Scientist: The target is prefoldin subunit alpha from a Thermoproteota archaeon, and the binder is a 63-residue minibinder.
Target sequence: MYDLNLTYLVTYSSWEEKELSSGGAAEDLETLSAIYRALVDEANRLNMIINDLVRSKETLRSLKSLRDKKEGVERMIVPAGSFIGLLVENVNPERVLVLLGSNVYAEMSLERAIEELDSRIEQGQKALESIQSQINQIEEKINVAMRKAQKGTKSKSSS
Starting binder sequence: MTKEEKLKKIQELAKEFIEKYPELELNFQYEIDEDGNLVTIAVISFKSPEHIKEFTELIAKAQ

Structure prediction before any mutation:
Amino acid sequence: MYDLNLTYLVTYSSWEEKELSSGGAAEDLETLSAIYRALVDEANRLNMIINDLVRSKETLRSLKSLRDKKEGVERMIVPAGSFIGLLVENVNPERVLVLLGSNVYAEMSLERAIEELDSRIEQGQKALESIQSQINQIEEKINVAMRKAQKGTKSKSSS
Amino acid sequence: MTKEEKLKKIQELAKEFIEKYPELELNFQYEIDEDGNLVTIAVISFKSPEHIKEFTELIAKAQ
Repeated sequence: MYDLNLTYLVTYSSWEEKELSSGGAAEDLETLSAIYRALVDEANRLNMIINDLVRSKETLRSLKSLRDKKEGVERMIVPAGSFIGLLVENVNPERVLVLLGSNVYAEMSLERAIEELDSRIEQGQKALESIQSQINQIEEKINVAMRKAQKGTKSKSSS
Repeated sequence: MTKEEKLKKIQELAKEFIEKYPELELNFQYEIDEDGNLVTIAVISFKSPEHIKEFTELIAKAQ
């Protein structure tokens, strides 16, 4: 299972290059189809990460707006599962925790956190564009393989 | 590697990183995970984006 954090984005580029360079087996229609499905699954997962980052940034922007207006965040309810809320007092919006790995957070200022999320969103969007390009490329390889399979099927004339 | 083993490994990397950069602070806190359990998390007060990048690459290599 992939982490929904910076580690995932850093690792993604290396995986992407390795998948495309497996050319020898890439002419087999079954193999090409598996690669296509994996790319689509990866694009979906990346889009989910981007959406989570955008929502997180929106939360930080809301906190920044409250701080800038000098409105206190005196009390907040933090969900603890589906049926319990913890009442938290004296929330400090000047320091936030940004997830780096499954159980490691970076403590940084609100402003630094917004910048960090912006950077991750940009990286994710560029990665998504790249995987969409790879999907187009594998679709072309699938089309070529399908033409070869159809030509072979027509030569056999009965299926 | 189990989720628990992965978490422990990442926490060990965090301790090693602090040994390399003693000016950084490492604190352990609790969060509530997806299953509703209290789990220990590591919080590092990074001083620079370069330290963040270095640590993130270290985690990526360990996976």
The structures here are computed models, and every effect on binding is likewise a computed interface score, not a laboratory result. The first trial makes two changes to the binder, L7→Q + I52→Y. What do the old residues do?

Colleague: L7, on the binder's first helix, packs against S102 and N103 in a target loop, and its backbone hydrogen-bonds to N103. I52, on the second helix, packs on the target's L100. The pair of changes is computed to be favorable, so both are carried forward in the new incumbent. Q7 still packs on N103, while Y52 reaches L100, A106 and E116 and hydrogen-bonds to E116 and R120. A likely reason is that tyrosine pairs an aromatic ring with a polar hydroxyl, which suits this mixed surface, though the trial doesn't separate the two changes.

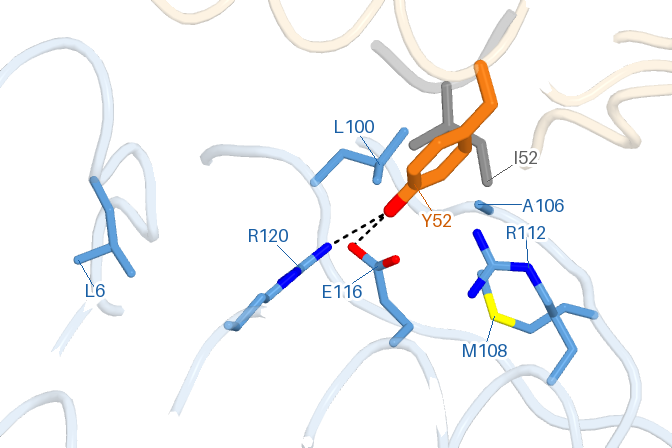
I52→Y in close-up, with the old side chain gray, the new one orange and target residues including L100, A106, E116 and R120 blue. The close-ups each come from a single predicted structure, whose polar contacts are dashed; the description keeps to bonds found in a majority of the models.

Scientist: Next is I41→V + I59→K. I41 sits on the binder's second strand against N103 and Y105, and I59, on helix 2, only grazes L100. How does that go?

Colleague: The predicted effect is negative, and the incumbent stays. V41 keeps both of its neighbors, and K59's side chain gains a hydrogen bond to the backbone of L100. Y52 also picks up M108, but F55 loses its packing on V104. Perhaps a charged lysine is a poor match for the nonpolar surface near L100, even with the new bond. The smaller valine could contribute too.

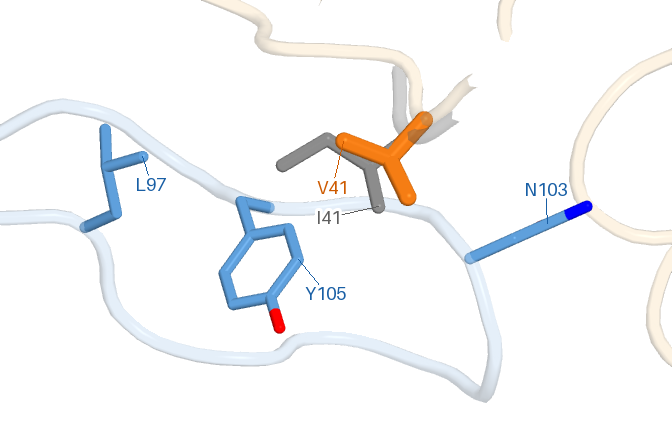
I41→V in close-up, with the target's L97, N103 and Y105.

Scientist: Then T40→L + Q63→I, at two places that touch the target only lightly: T40 near N103, and Q63, at the binder's tail, near D3, N5, Y8 and G101.

Colleague: This trial is predicted to weaken binding, so neither change is kept. L40 does no more than T40 did, and I63 has no lasting contact. Elsewhere Q7 and Q11 lose their packing on N103, and A42 loses V104. One plausible factor is that isoleucine gives up a polar group at a spot whose target neighbors are largely polar.

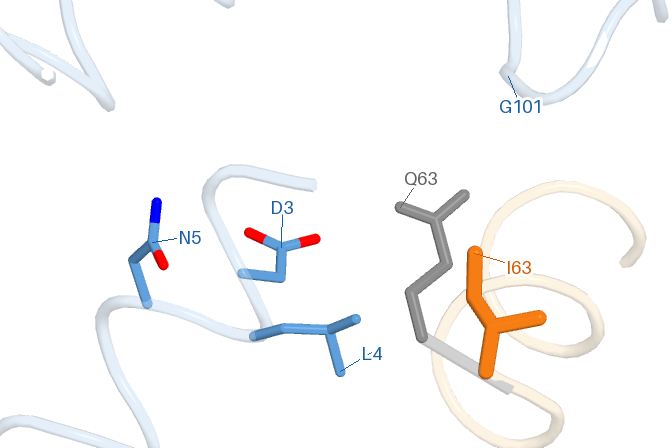
Q63→I in close-up, with the target's D3, L4, N5 and G101.

Scientist: What about I44→K + A60→N? I44 lies mid-strand in the binder, packing on V104 and pairing backbone to backbone with Y105 and E107. A60, on helix 2, packs on T7.

Colleague: The predicted effect is strongly negative, and the incumbent is unchanged. The model offers no placement of this variant that can be trusted, so there are no new contacts to read. A charged lysine in place of a nonpolar side chain against V104 is the likelier source of trouble, but A60→N came along with it and can't be cleared.

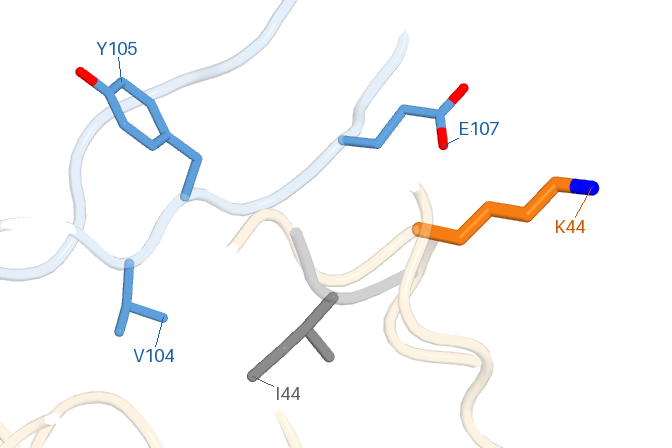
I44→K laid onto the earlier design's pose, with the target's V104, Y105 and E107.

Scientist: Now Q11→N + F55→Y. Q11, on helix 1, packs on N103, and F55, on helix 2, packs on L100 and V104.

Colleague: Together they are computed to be unfavorable, and the incumbent holds. N11 has no steady contact, whereas Y55 covers the same two residues as phenylalanine did. Q7 trades its packing on N103 for a hydrogen bond to S102, and both I10 and A42 let go of V104. Asparagine's shorter side chain may simply fall short of N103, and the added hydroxyl at 55 brings no recorded polar partner.

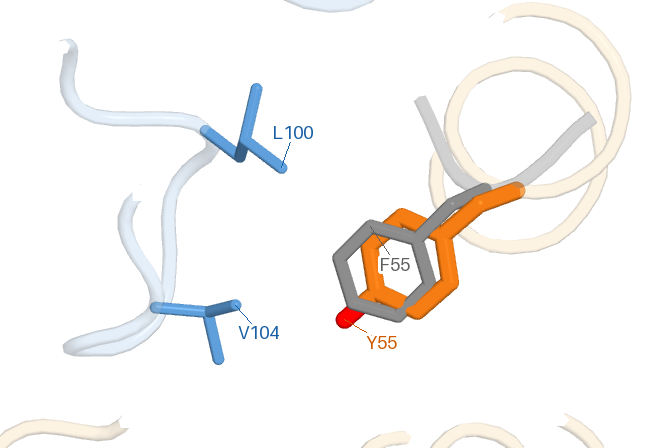
F55→Y in close-up, with the target's L100 and V104.

Scientist: The next pair is E31→N + F46→L. What do those two hold on to?

Colleague: E31, on the binder's first strand, hydrogen-bonds to Y105. F46, in the loop after strand 2, packs on L100 and A106. Replacing both is predicted to weaken binding, so the incumbent keeps its glutamate and phenylalanine. N31 loses the bond to Y105, and L46 only brushes the residues that F46 covered. Q7 gains a hydrogen bond to N103, but Q11 loses its packing there and I44 loses V104. Both replacements are smaller, which probably explains the reduced reach, though not which one matters more.

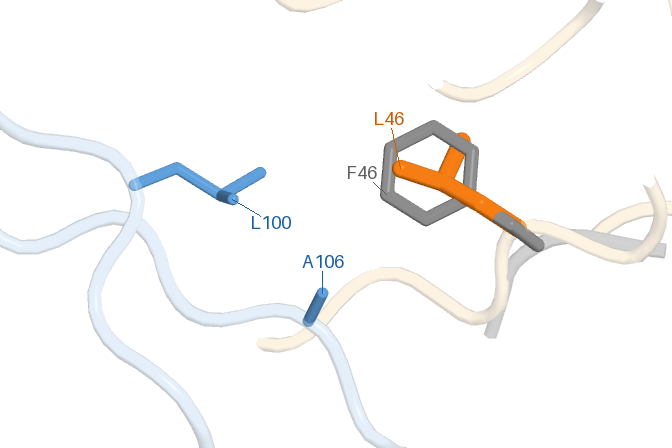
F46→L in close-up, with the target's L100 and A106.

Scientist: Trial seven is I10→A + E31→Q. I10 packs on S102 and V104 from helix 1, and E31 still has its bond to Y105.

Colleague: Binding is predicted to strengthen, and A10 and Q31 join the incumbent. A10 makes only light contact with G101, S102, N103 and V104, while Q31 keeps the hydrogen bond to Y105. The gain in contacts comes from I59, which now packs on G101 and V104. A smaller residue at 10 may leave room for I59 to settle in.

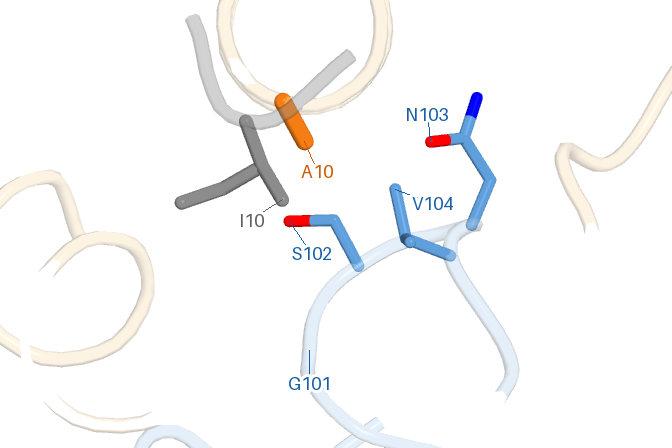
I10→A in close-up, with the target's G101, S102, N103 and V104.

Scientist: Then A42→P + I44→K, both on strand 2. A42 pairs backbone to backbone with N103 and Y105 and packs on V104, and I44 pairs with Y105 and E107 and packs on V104 as well.

Colleague: This combination is computed to be highly unfavorable, and the incumbent stands. Again the model gives no dependable pose, so the new side chains have no contacts worth describing. Proline lacks the backbone hydrogen that strand pairing commonly uses, and lysine puts charge against V104. Either could plausibly do harm, and here they come together.

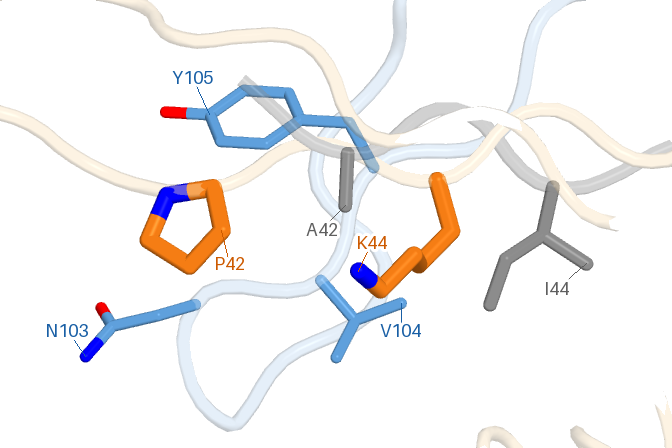
A42→P and I44→K in close-up, with the target's N103, V104 and Y105.

Scientist: A10→I + Q63→H puts isoleucine back at 10. A10 has only its light contacts, and Q63 now hydrogen-bonds to S102. What is the result?

Colleague: The predicted effect is negative, so alanine and glutamine remain. I10 packs on V104 again, H63 finds no steady partner, and I59 loses both G101 and V104. That fits the idea that bulk at 10 crowds out I59, although the bond lost at 63 may count as well.

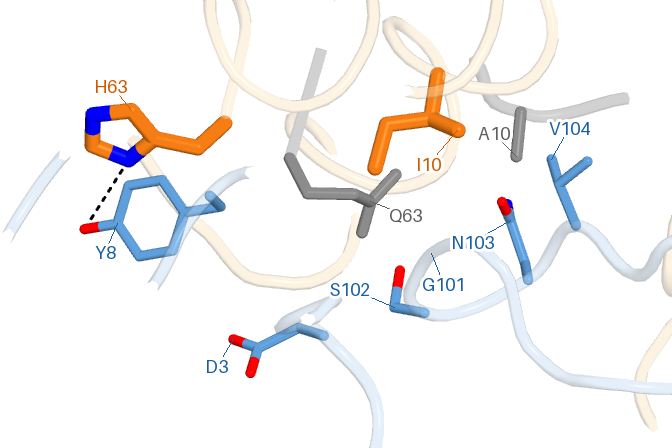
A10→I and Q63→H in close-up, with target residues including D3, S102, N103 and V104.

Scientist: What of F46→I + K61→Q? F46 covers L100 and A106, and K61, on helix 2, has no steady contact.

Colleague: Binding is predicted to be about the same, and the incumbent isn't replaced. The contacts reshuffle: I46 hydrogen-bonds through its backbone to R112, T56 packs on L100 and Q63 on G101. Meanwhile Q11 loses N103, S45 loses its bond to E107, and Y52 loses A106. Gains and losses may roughly offset each other.

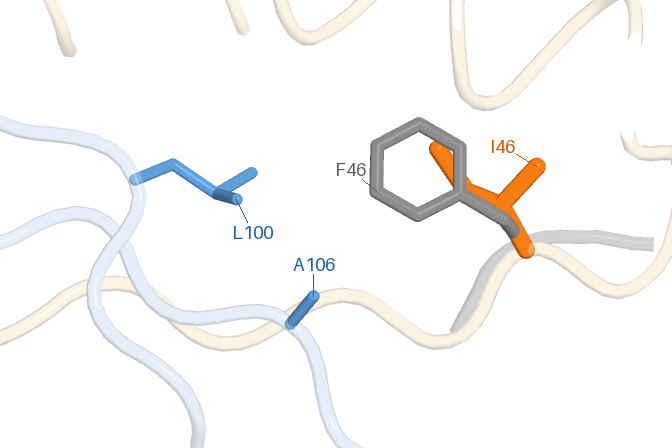
F46→I in close-up, with the target's L100 and A106.

Scientist: E34→K + K61→W concerns the edge of the interface. E34, in a binder loop, barely meets M1, and K61 still meets nothing steadily.

Colleague: No real change is predicted, and the incumbent continues. K34 has no lasting contact and W61 only skims L4, though I32 gains some packing on A80. With so little contact before or after, a small effect is unsurprising.

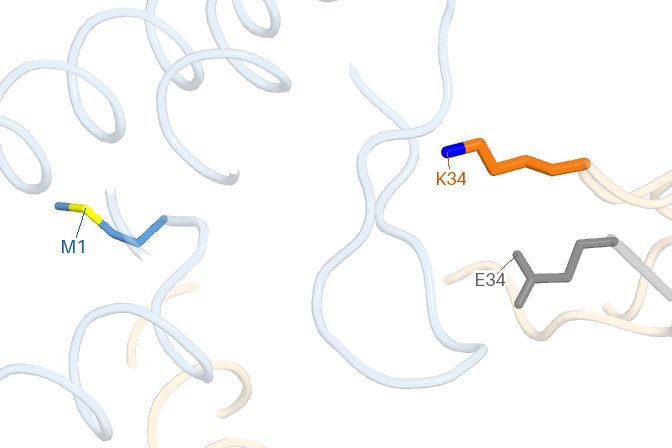
E34→K in close-up, with the target's M1.

Scientist: Q7→L + A14→S returns leucine to position 7. Q7 packs on N103, and A14, further along helix 1, lightly touches V104.

Colleague: It is computed to be unfavorable, and Q7 and A14 stay. L7 packs on both S102 and N103, so it touches more than glutamine does, and S14 is no different from A14. Yet Q11 loses N103, and I59 loses G101 and V104. Leucine may be a poor match in character for two polar residues, but A14→S is not ruled out.

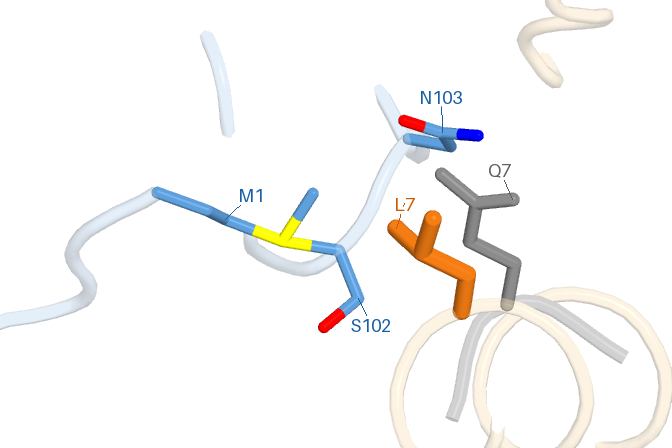
Q7→L in close-up, with the target's M1, S102 and N103.

Scientist: And Q7→L + A10→I, which restores both of the starting residues on helix 1? The old contacts are Q7 on N103 and A10's light touches around G101 to V104.

Colleague: Binding is predicted to weaken greatly, so the incumbent is kept. L7 packs on S102 and N103, and I10 on S102 and V104, but Q11 loses N103 and I59 again loses G101 and V104. The extra nonpolar bulk on helix 1 seems to cost more than its own contacts return.

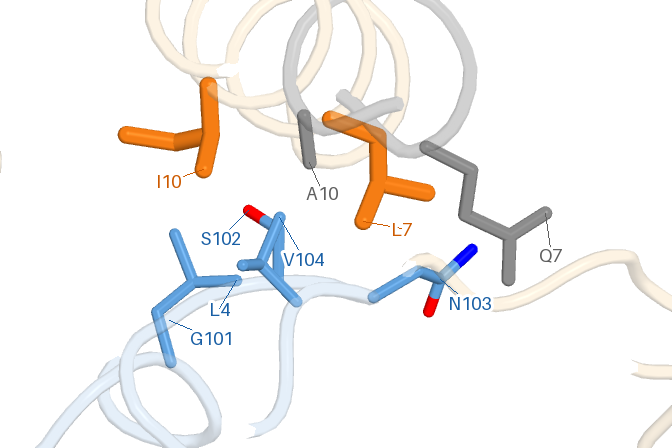
A10→I and Q7→L in close-up, with the target's L4, G101, S102, N103 and V104.

Scientist: K6→L + Q31→E tests the other recent position. K6, on helix 1, barely reaches S102, and Q31 hydrogen-bonds to Y105.

Colleague: The effect is predicted to be negligible, and the incumbent is retained. L6 touches S102 as faintly as lysine did, and E31 forms the same bond to Y105. Glutamine and glutamate are similar in size and both polar, so either can probably serve here.

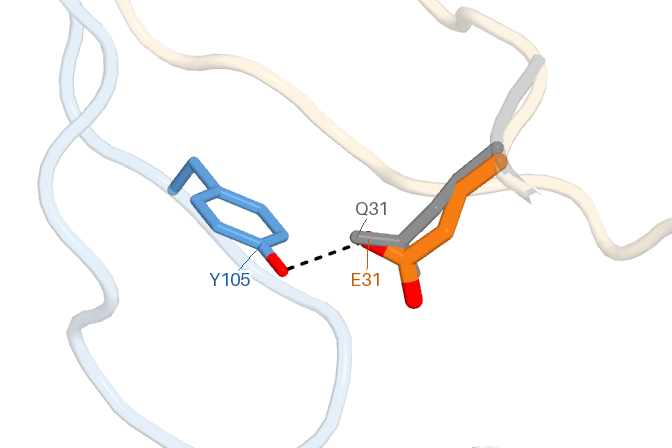
Q31→E in close-up, with the target's Y105.

Scientist: Next, A42→P + V43→R on strand 2. A42 has its backbone pairing and V104, and V43 packs on L97 and E107.

Colleague: The predicted effect is sharply negative, and neither change is adopted. The modelled pose is too uncertain to interpret. Proline's poor fit within a paired strand is a reasonable suspect, as is a large charged arginine where valine met L97.

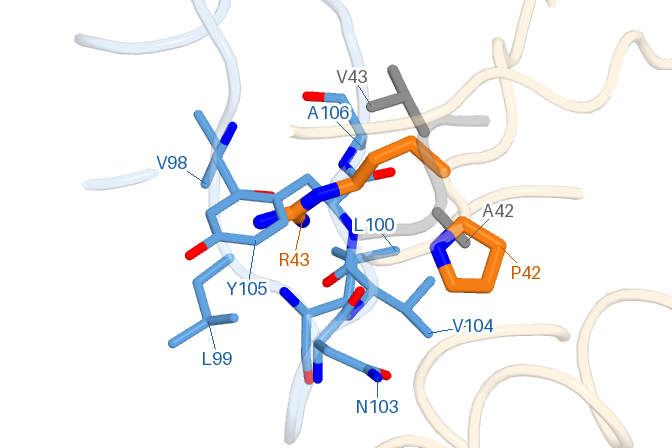
V43→R and A42→P laid onto the earlier design's pose, with target residues including N103, V104 and Y105.

Scientist: Q7→A + Y52→L trims two side chains. Q7 packs on N103. What does Y52 hold by now?

Colleague: It packs on L100, A106, M108 and E116 and hydrogen-bonds to E116 and R120. Trimming both is predicted to weaken binding, and the incumbent survives. A7 barely touches S102 and N103, and L52 keeps only L100. Leucine has neither the ring nor the hydroxyl, which likely accounts for the contacts lost at 52.

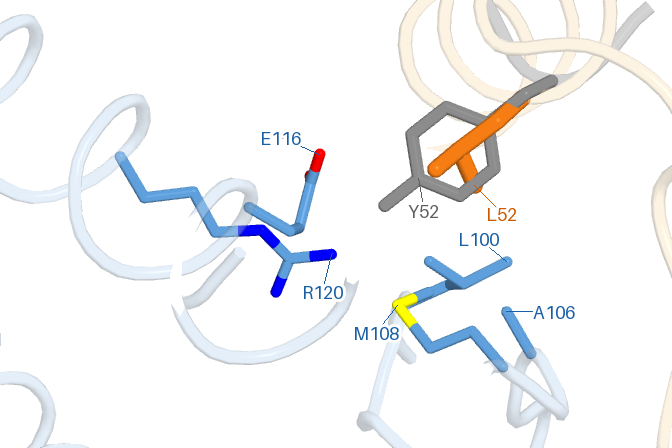
Y52→L in close-up, with the target's L100, A106, M108, E116 and R120.

Scientist: A42→S + Y52→F is subtler, adding a hydroxyl at 42 and removing one at 52. The old contacts are as before.

Colleague: Even so, it is computed to be very unfavorable, and the incumbent remains. S42 keeps the backbone pairing with N103 and Y105 but not the packing on V104. F52 packs on M108 and E116 without either hydrogen bond, and Q11 loses N103. The missing hydroxyl at 52 is a likely contributor, but serine's share is unknown.

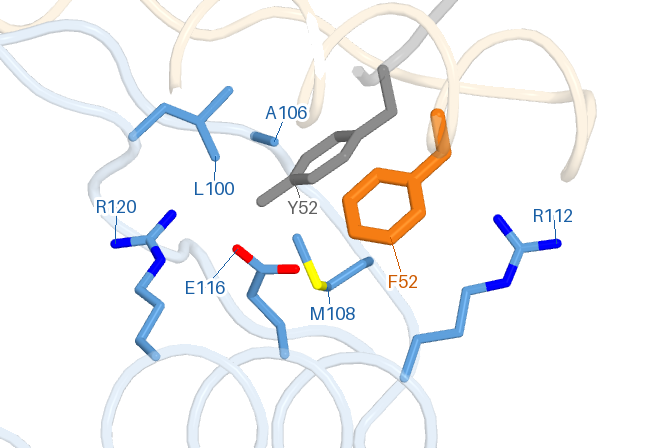
Y52→F in close-up, with target residues including L100, M108, E116 and R120.

Scientist: I59→L + A60→E goes back to the end of helix 2. I59 packs on G101 and V104, and A60 has no steady contact at this stage.

Colleague: The prediction barely moves, and the incumbent carries on. L59 packs on L100 and G101, and E60 stays clear of the target. Q7 gains S102 and T56 gains L100, while Q11 loses N103. Leucine and isoleucine are both nonpolar and alike in size, which may be why the swap is tolerated.

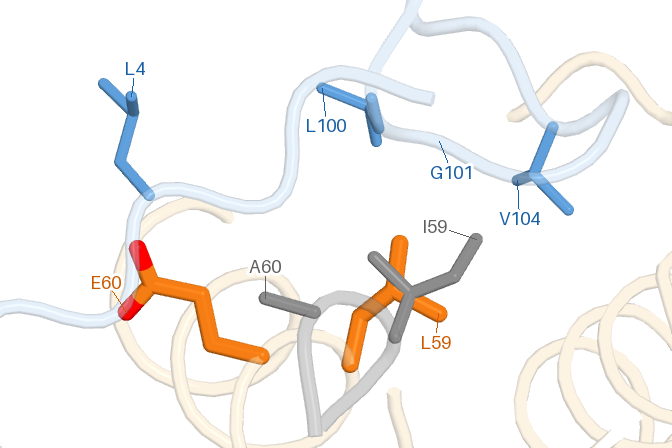
I59→L and A60→E in close-up, with the target's L4, L100, G101 and V104.

Scientist: Q29→E + Y30→P sits on strand 1, where neither old residue has a steady target contact. Does it register at all?

Colleague: It does: the pair is predicted to strengthen binding and becomes the new incumbent. E29 and P30 don't touch the target either, so the contacts don't explain the gain, and the two changes aren't separated.

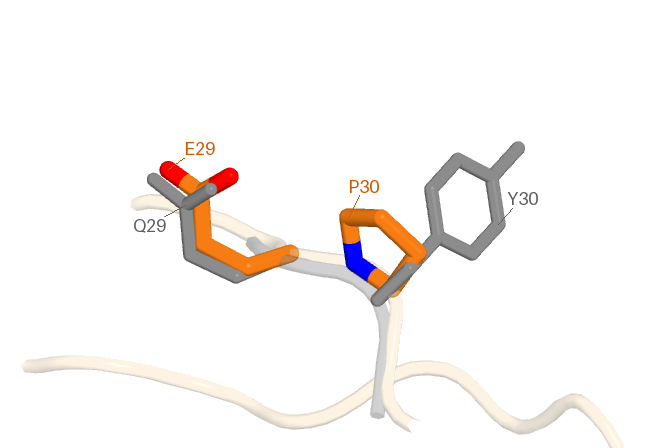
Q29→E and Y30→P in close-up, with no target residue near enough to be drawn.

Scientist: Which design comes out best overall, and how far is it from the start?

Colleague: That last incumbent is the best, and it is predicted to bind far more strongly than the starting design. It carries L7→Q, I10→A, Q29→E, Y30→P, E31→Q and I52→Y.
Final binder sequence: MTKEEKQKKAQELAKEFIEKYPELELNFEPQIDEDGNLVTIAVISFKSPEHYKEFTELIAKAQ

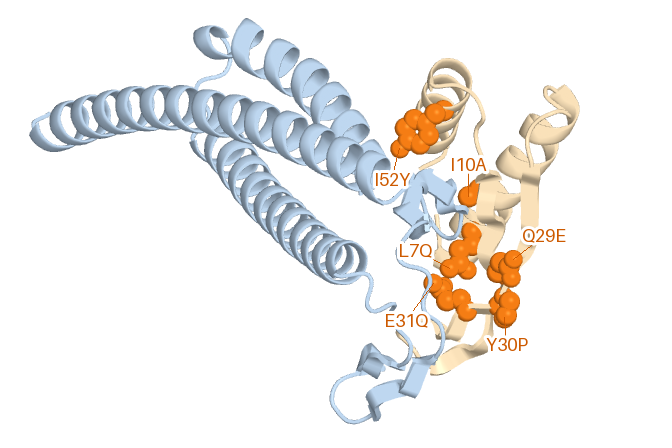
The whole final complex, with the target pale blue, the binder pale orange and the side chains that differ from the start as orange spheres.

Scientist: So what does this target want from a binder?

Colleague: The predictions favor a strand that pairs with the target's N103, Y105 and E107, with nonpolar side chains over L97 and V104. Binder positions 42 and 44 carry that pairing. Keep alanine at 42 and isoleucine at 44, and avoid proline at 42 and lysine at 44. Each was in two strongly unfavorable trials, though always with another change. Valine at 43 suits L97, and arginine there is suspect.

On helix 2, position 52 wants tyrosine, which can cover L100, A106 and M108 while bonding to E116 and R120. Leucine and phenylalanine both came with losses, again in pairs. Position 59 wants a nonpolar side chain: isoleucine or leucine serves, while lysine looks doubtful. Phenylalanine is the safe choice at 55, and at 46 too, where isoleucine is tolerated and leucine is less certain.

On helix 1, keep 10 small so that I59 can reach G101 and V104, and keep glutamine at 7 and 11, facing N103. At 31, glutamine or glutamate can bond to Y105, whereas asparagine loses that bond. Glutamine also looks best at 63, since both replacements tried there accompanied weaker predictions.

Finally, don't judge a change by its own contacts alone. L7 and I10 touch more of the target than Q7 and A10 do, yet the predictions disfavor them, and the changes at 29 and 30 help without touching it at all.